# Side-chain swaps in a minibinder against a Paramecium trafficking protein particle complex subunit

The starting design was an 86-residue helical minibinder, aimed at a trafficking protein particle complex subunit from Paramecium.

Target: MLNTKYIDQDNLFELIIFQGYKNLVFYWNFAKGMVTIKSEIQDLLKQNRIQNIYGVSEGLKGFSQAFSSEPITNFKYFQTSYFKFTIYEMCSGVKIILLSNISDQTDYSETLKEVYTNYLEIIKRNPFYVHGEPLDNPLFIEKITDIFEPFQKKK

Starting design: PTALEKAVERILKRLARLLKDSEKDIPFPPSFKRRLDGLIKEFRRIVRESKSAEEERENLRKLADKAIEFLKDFLDAYFINWYINN

Predicted complex (target, then binder):
């Protein structure tokens, strides 16, 4: 039933950043490119898929809080037979979600912390940034690209 | 209704909404709806028939394990099919 041929070739699938309730501010499909322009992000927000991804992340948090004896942390891992979800969430409402291949053994917790550090230093400290708007700062985009370049599969 | 009952009910309702909304994006085998309906039926039975708070909590933990396994299978089906078609 499930055709996994193309899934097995890639390490990284998507990086998604929300700022507040269901508010998408950054989207990167590693195979297709980043979406950082406001009009394109608004078009993505109209799609069921983005709402479903946010709902998945909230559901995972709910399961963890209700039934887990694990300590509450900013990082959550969730694994399926094919995927690894790494979620970094701050009380400020920033939620960073990375979807990666289960075969990729890398622990992306520090990587997502680095993404958050760049958000603080480049986006939040910028006095011209409007809270809730897309993270379309060229320096931020460059830094995020550099952060993930070593983890992407080579040609 | 206890806080735990409310939490489990909310999780099951979220799974039901996720499946319904995701069926707009990809076709799911009918077995997914049957499994989820079974989890919901089991939840109702536990709430109605548990004889003590301890029994209810134990049964709800077992149900949560099943719901987590459903969620894992759901996520695999959803994202694999989405990546193949997009």
């Amino acid at each position: 039933m499930l055709n996994t041929k193309y899934i097995d070739q890639d390490n990284l699938f998507e990086l998604i950043i929300f700022q507040g309730y269901k508010n998408l501010v950054f989207y990167w499909n590693f195979a297709k490119g980043m979406v950082t322009i406001k009009s394109e992000i608004q078009d993505l927000l109209k799609q069921n898929r983005i709402q479903n991804i946010y709902g998945v992340s909230e559901g995972l948090k709910g399961f963890s809080q209700a039934f887990s004896s694990e300590p509450i942390t900013n990082f959550k891992y969730f694994q399926t037979s094919y995927f690894k979800f790494t979620i970094y969430e701050m009380c400020s409402g920033v939620k960073i979600i990375l979807l990666s291949n289960i075969s990729d053994q890398t622990d992306y917790s520090e990587t997502l912390k680095e993404v958050y550090t760049n958000y603080l230093e480049i986006i939040k400290r910028n006095p011209f940034y409007v809270h809730g708007e897309p993270l379309d700062n060229p320096l931020f985009i460059e830094k995020i690209t550099d952060i993930f370049e070593p983890f992407q599969k080579k040609k | 209704p206890t806080a735990l009952e409310k939490a489990v009910e909310r999780i099951l309702k979220r799974l039901a909404r996720l499946l319904k909304d995701s069926e707009k994006d990809i076709p799911f085998p009918p077995s997914f709806k049957r499994r989820l309906d079974g989890l919901i039926k089991e939840f109702r039975r536990i709430v109605r028939e548990s004889k003590s708070a301890e029994e209810e909590r134990e049964n709800l933990r077992k149900l949560a394990d099943k719901a987590i396994e459903f969620l894992k299978d759901f996520l695999d089906a959803y994202f694999i099919n989405w990546y193949i078609n997009n």

All structures and changes in binding came from computer prediction, and none was measured experimentally.

The binder lay against the target with helices 1 and 3. Its L4, V8, I11, A64 and I68 covered the target's F63 and F67. Further along helix 3, L71, L75, F79, I80 and Y83 followed a hydrophobic surface that included target V56, F78, F83 and F85. Hydrogen bonds ran from binder D21, S22, D76, Y83 and N86 to target N48, N52, the T80–Y82 loop, E14 and K32, respectively.

## 1. L4→I/I68→V

Predicted affinity was essentially unchanged, and the starting design was kept. I4 met target F67 as leucine had. V68, in helix 3, held on to target F63 and also contacted I72 and F78. Both sites seemed to accept a similar aliphatic side chain.

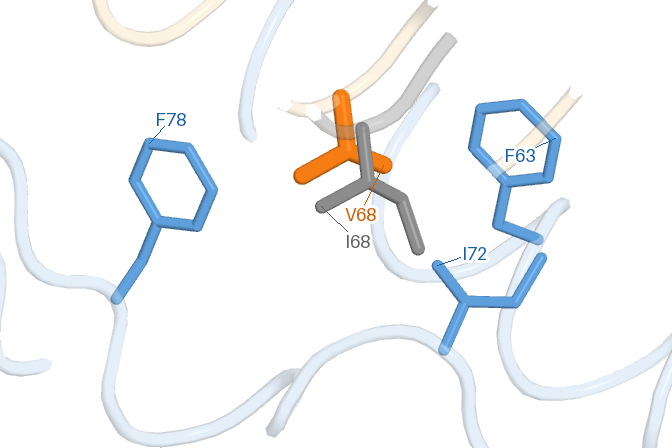
I68→V beside target F63, I72 and F78, with the old side chain gray, the new one orange and target residues blue. Each close-up shows one of several predicted models, with close polar atoms joined by dashes; a bond that most other predictions lack is treated as absent in the text.

## 2. A7→L/I80→S

This candidate was predicted to bind more weakly and was dropped. L7 made fuller contact with target A66 than alanine had. However, I80 had rested against target L2, Y82 and F83, and serine reached only F83. Lost hydrophobic cover was the likelier cause.

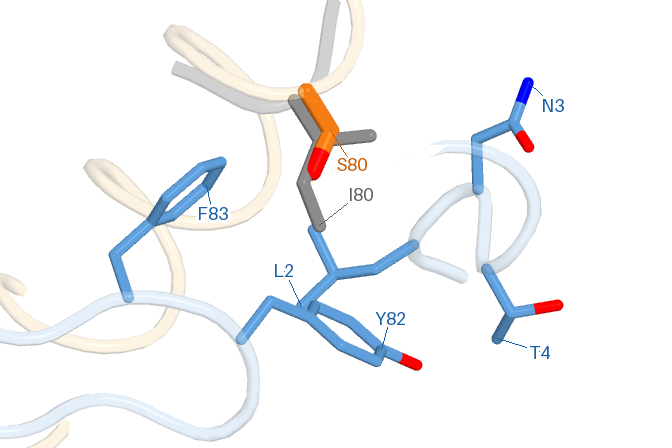
I80→S with target L2, Y82 and F83.

## 3. L15→M/Y83→H

The predicted effect was neutral, so neither swap was retained. M15 reached target F63, whereas leucine had no stable partner. H83 kept target F83 but gave up tyrosine's contacts with F13 and L99 and its hydrogen bond to E14. Gains and losses may have cancelled.

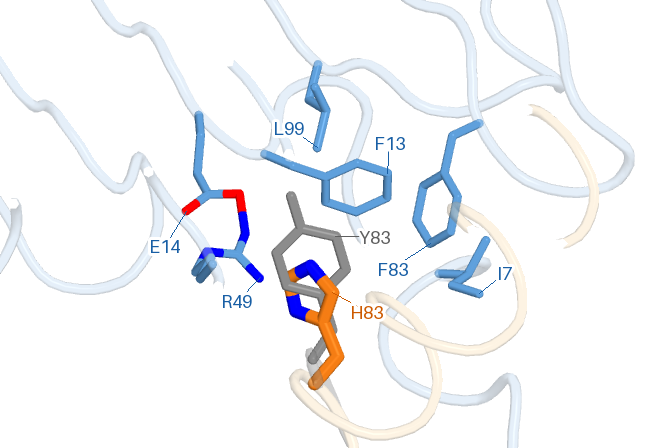
Y83→H with target F13, E14, F83 and L99.

## 4. L75→A/I80→F

Predicted binding stayed about level, and the pair was set aside. Of leucine's partners, target V56, F78, T80 and F85, A75 retained only F85. The larger F80 traded target L2 for T4 and I7, while binder F74 met target V56, possibly compensating.

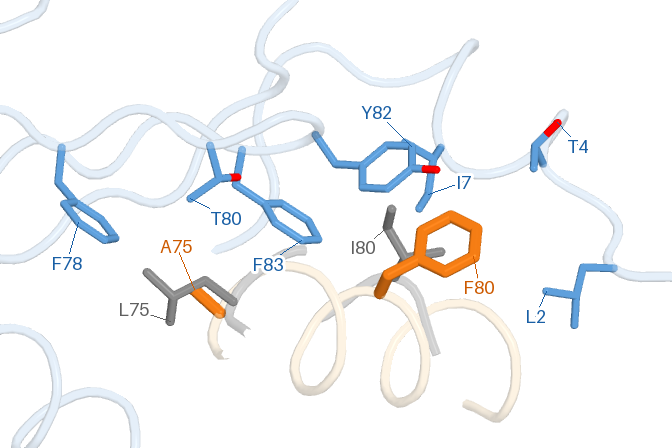
L75→A/I80→F with target T4, I7, F78, T80, Y82 and F83.

## 5. L4→I/A7→K

Again there was no clear change in predicted affinity, and the starting design stood. I4 preserved the contact with target F67. K7 leaned on target A66, which alanine had only grazed, but that extra reach brought no evident benefit.

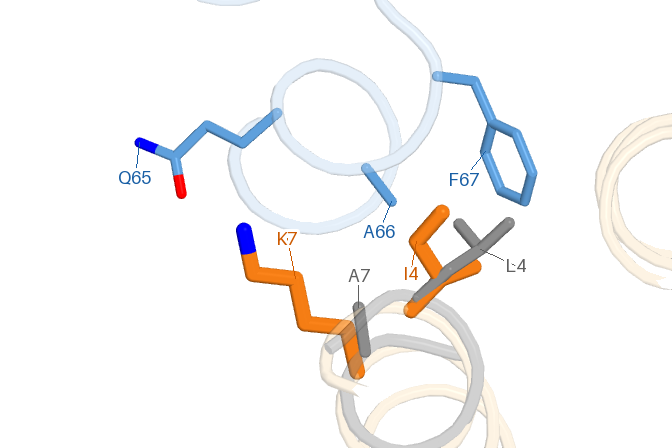
L4→I/A7→K near target A66 and F67.

## 6. L15→Q/I84→V

The candidate was predicted to bind about as well as before and was not adopted. Q15 only brushed target F63, and V84 replaced isoleucine against target N3. Binder D21 lost its backbone hydrogen bond to target N48, apparently at little cost.

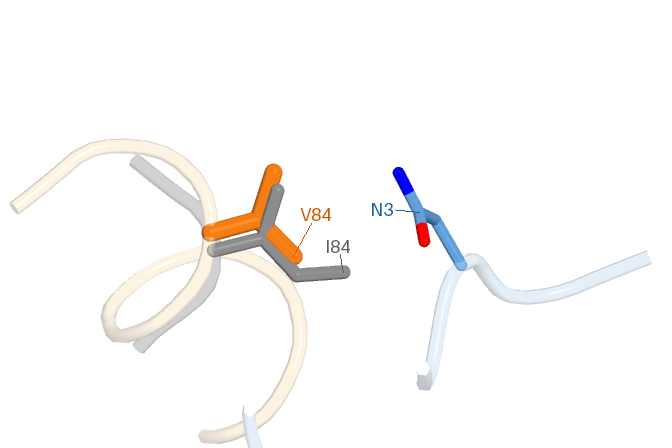
I84→V next to target N3.

## 7. K24→L/D76→V

These swaps were predicted to destabilize the complex greatly and were discarded. Position 24 hardly met target N48 with either residue. D76 had hydrogen-bonded to target T80 and the backbone of S81 and Y82, which valine's hydrocarbon side chain cannot do. Losing that anchor probably explained the drop. Binder Y83 also lost its bond to target E14.

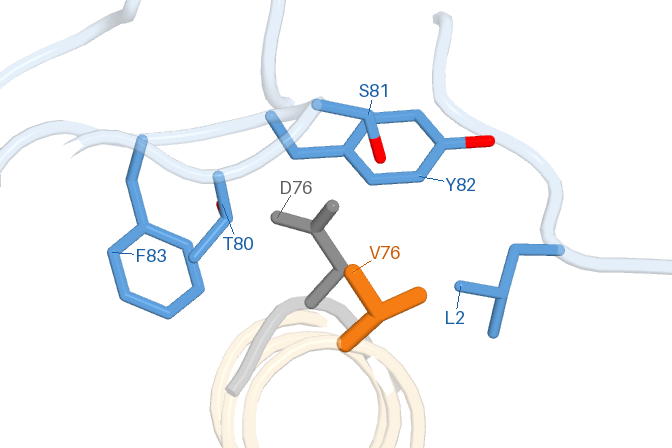
D76→V at target T80, S81 and Y82.

## 8. A64→V/N86→V

Predicted affinity was lower, so the starting design remained. V64 added target F63 to alanine's contact with F67. At the binder's C-terminus, V86 lost the backbone hydrogen bond to target K32. Either that loss or crowding by the branched V64 could have been responsible.

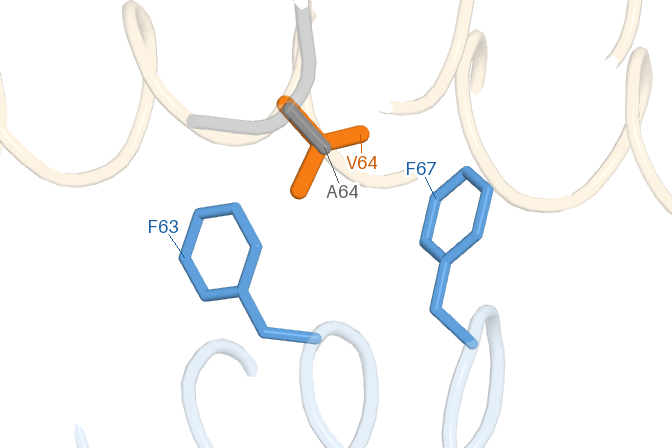
A64→V against target F63 and F67.

## 9. L71→F/L75→Q

The predicted effect was strongly negative, and the candidate was rejected. F71 left leucine's partners, target L60 and F78, for V56, G59 and F63. Q75 put a polar amide against target V56 and F85 and lost F78 and T80. Binder F79 also slipped off target I53 and F85, suggesting that the larger substitutes disturbed the seating of helix 3.

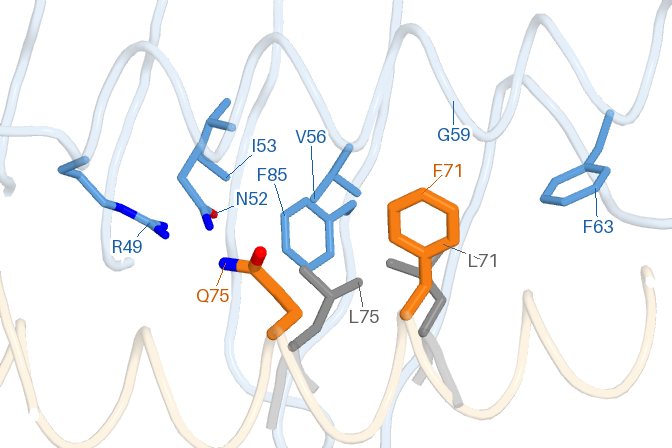
L71→F/L75→Q with target I53, V56, G59, F63 and F85.

## 10. S22→Q/N86→E

This pair was predicted to bind much more weakly and was left behind. The longer Q22 touched target N52 without serine's hydrogen bond. E86 lost the backbone bond to target K32 and scarcely reached it, despite their opposite charges. Binder Y83's bond to target E14 went too, so polar pairing suffered at both ends of the site.

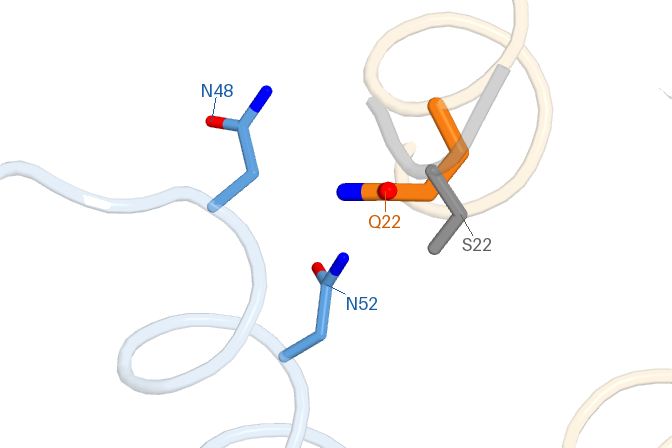
S22→Q near target N48 and N52.

## 11. F79→L/I84→N

Predicted affinity was higher, and this became the best design so far. L79 kept target F83 and F85 while releasing R49, I53 and L99. N84 replaced a simple contact with target N3 by a hydrogen bond to its backbone. An amide plausibly suited that exposed loop, and leucine may have fitted more easily than a ring, but the two swaps were not tested separately.

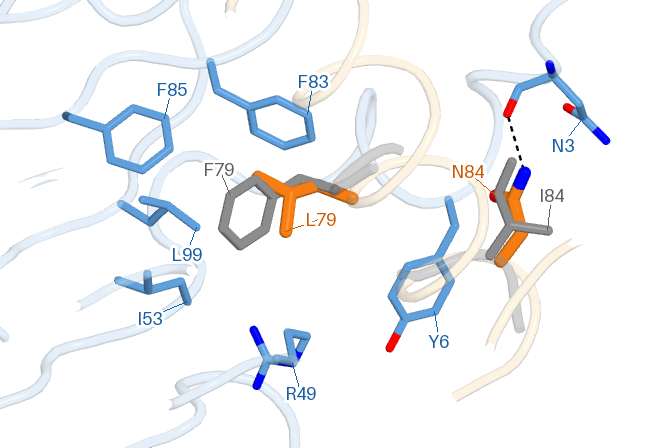
F79→L/I84→N with target N3, R49, I53, F83 and F85.

## 12. I80→L/N81→Y

Against the new best design so far, the predicted effect was negligible, and neither swap was kept. L80 retained target L2, I7, Y82 and F83 and added T4, again suggesting that various large hydrophobic residues fit here. Y81 merely skimmed target M1, where asparagine had no lasting contact.

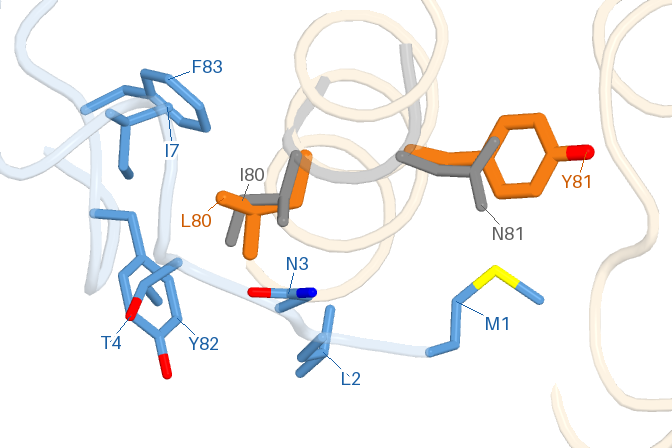
I80→L/N81→Y with target M1, L2, T4, I7, Y82 and F83.

## 13. A7→F/L18→S

The swaps were predicted to stabilize the complex and were carried forward with L79 and N84. Where alanine had just touched target A66, F7 spread over G62, F63 and A66. Glycine and alanine leave room on a helix surface, which the ring may have filled. S18 gave up leucine's hold on target N52 and V56, while new hydrogen bonds joined binder D25 to target N48 and binder R57 to the backbone of target A66. Either swap could have contributed.

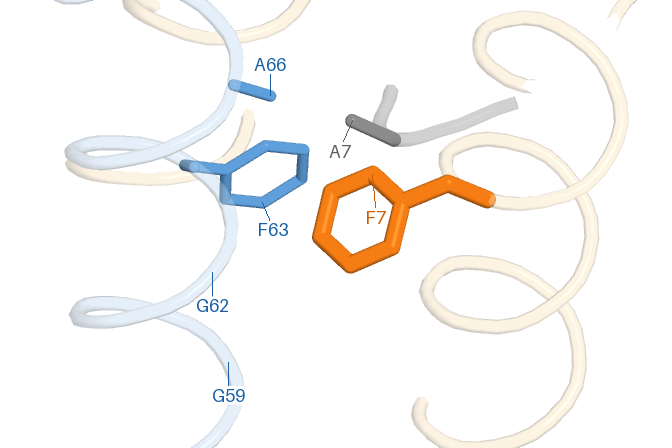
A7→F over target G62, F63 and A66.

## 14. L71→S/L75→S

Predicted affinity held roughly steady, and candidate 13 remained the best design so far. S71 exchanged target V56, L60 and F63 for F78. S75 only grazed the surface around target V56, F78 and F85 that leucine had covered. Binder S18 gained a hydrogen bond to target N52, but the contacts did not explain why so much lost packing was tolerated.

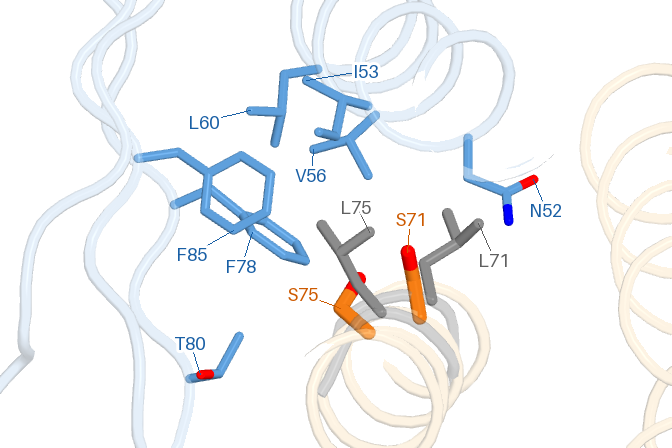
L71→S/L75→S with target V56, L60, F78 and F85.

## 15. L60→E/N86→A

Predicted affinity fell sharply, and the pair was discarded. E60 still met target F67 but placed a negative charge against its ring, likely a poor substitute for leucine. A86 lost the backbone hydrogen bond to target K32. Binder D21 and S22 also lost their bonds to target N48 and N52.

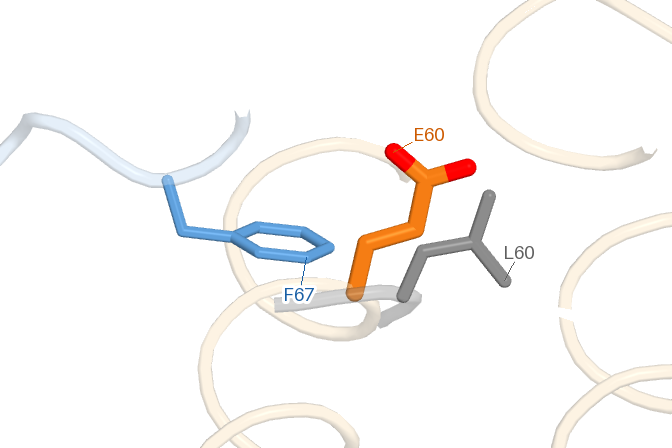
L60→E beside target F67.

## 16. L4→F/A67→K

The predicted effect was negative, so neither swap went forward. F4 added target A66 to leucine's contact with F67. Binder A67 had sat against target F63, but lysine made no sustained contact. A long, charged side chain may have been unsuited to that spot, though the bulkier F4 could also have interfered.

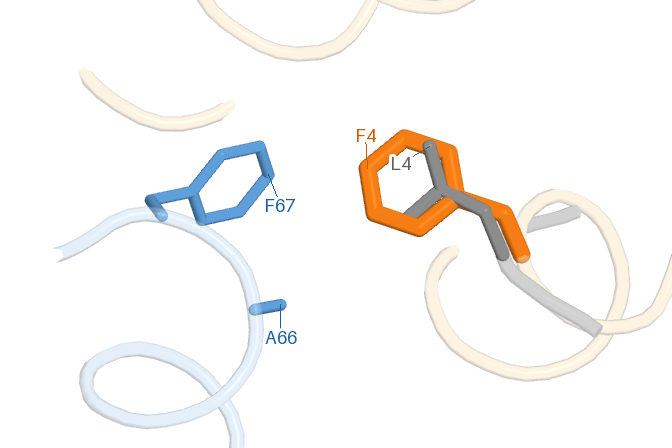
L4→F with target A66 and F67.

## 17. D21→G/L60→S

This candidate was predicted to bind far more weakly and was rejected. G21 preserved the backbone hydrogen bond to target N48, although glycine tends to loosen a helix. S60 lost leucine's contact with target F67, and binder A67 and L71 came away from target F63. As in candidate 15, a polar residue at position 60 may have weakened the cover of this aromatic patch.

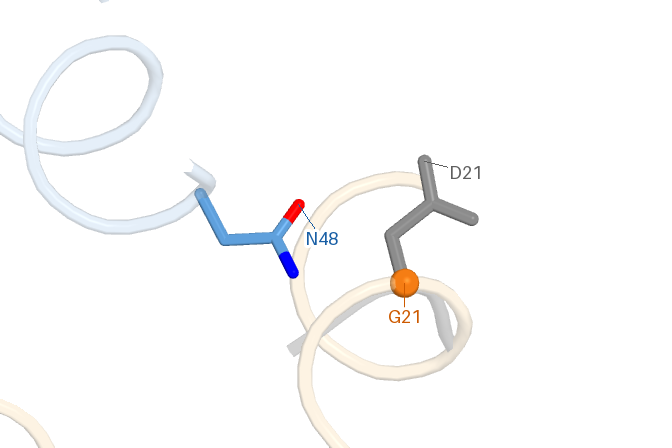
D21→G next to target N48.

## 18. D25→Y/L75→V

These swaps were predicted to destabilize the complex and were not retained. Y25 still touched target N48 but lacked aspartate's hydrogen bond. V75 kept target F85 and gained T80, losing N52, I53, V56 and F78. Since candidates with alanine or serine at position 75 had held level, the smaller size alone was an unlikely explanation, leaving Y25 or valine's branching as suspects.

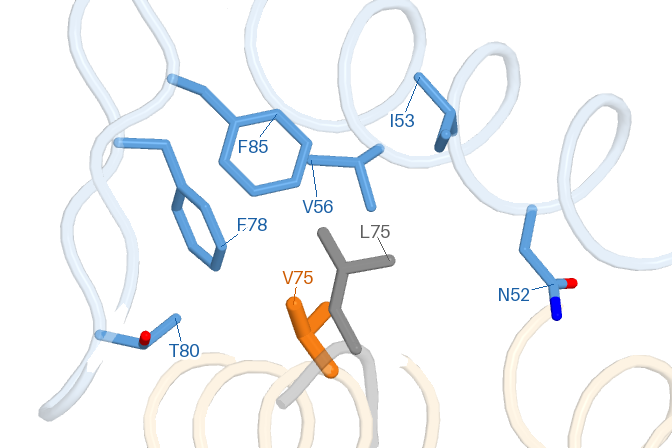
L75→V with target I53, V56, F78, T80 and F85.

## The final design

Candidate 13 was the best overall, carrying A7→F/L18→S/F79→L/I84→N. It was predicted to bind much more tightly than the starting design, and its interface was modelled with confidence.

Final design: PTALEKFVERILKRLARSLKDSEKDIPFPPSFKRRLDGLIKEFRRIVRESKSAEEERENLRKLADKAIEFLKDFLDAYLINWYNNN

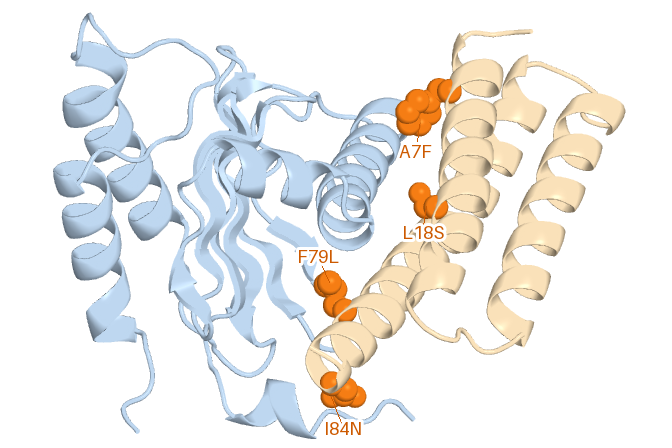
The whole final complex, with the target pale blue, the binder pale orange and side chains that differ from the start as orange spheres.

## What the predictions favor for this target

Because swaps came in pairs, these preferences are inferences. Around target G62, F63, A66 and F67, the predictions favor a nonpolar binder surface: phenylalanine at 7, leucine or isoleucine at 4, leucine at 60 and alanine at 64 and 67. Polar residues at 60, and larger ones at 64 or 67, appeared only in candidates with lower predicted affinity.

Along the rest of binder helix 3, they favor leucine at 79 and a large hydrophobic residue, rather than serine, at 80 against target Y82 and F83. Positions 71 and 75 tolerated small side chains, but phenylalanine and glutamine together there are best avoided.

The polar targets call for matching partners on the binder: D76 for the target's T80–Y82 loop, N84 for the backbone of target N3, and S22 and D25 for target N52 and N48, alongside a small S18. Binder N86 is also worth keeping, since every replacement lost the backbone bond to target K32 and came with weaker predicted binding. Overall, the predictions favor covering the aromatic patches without crowding them, while preserving these hydrogen bonds.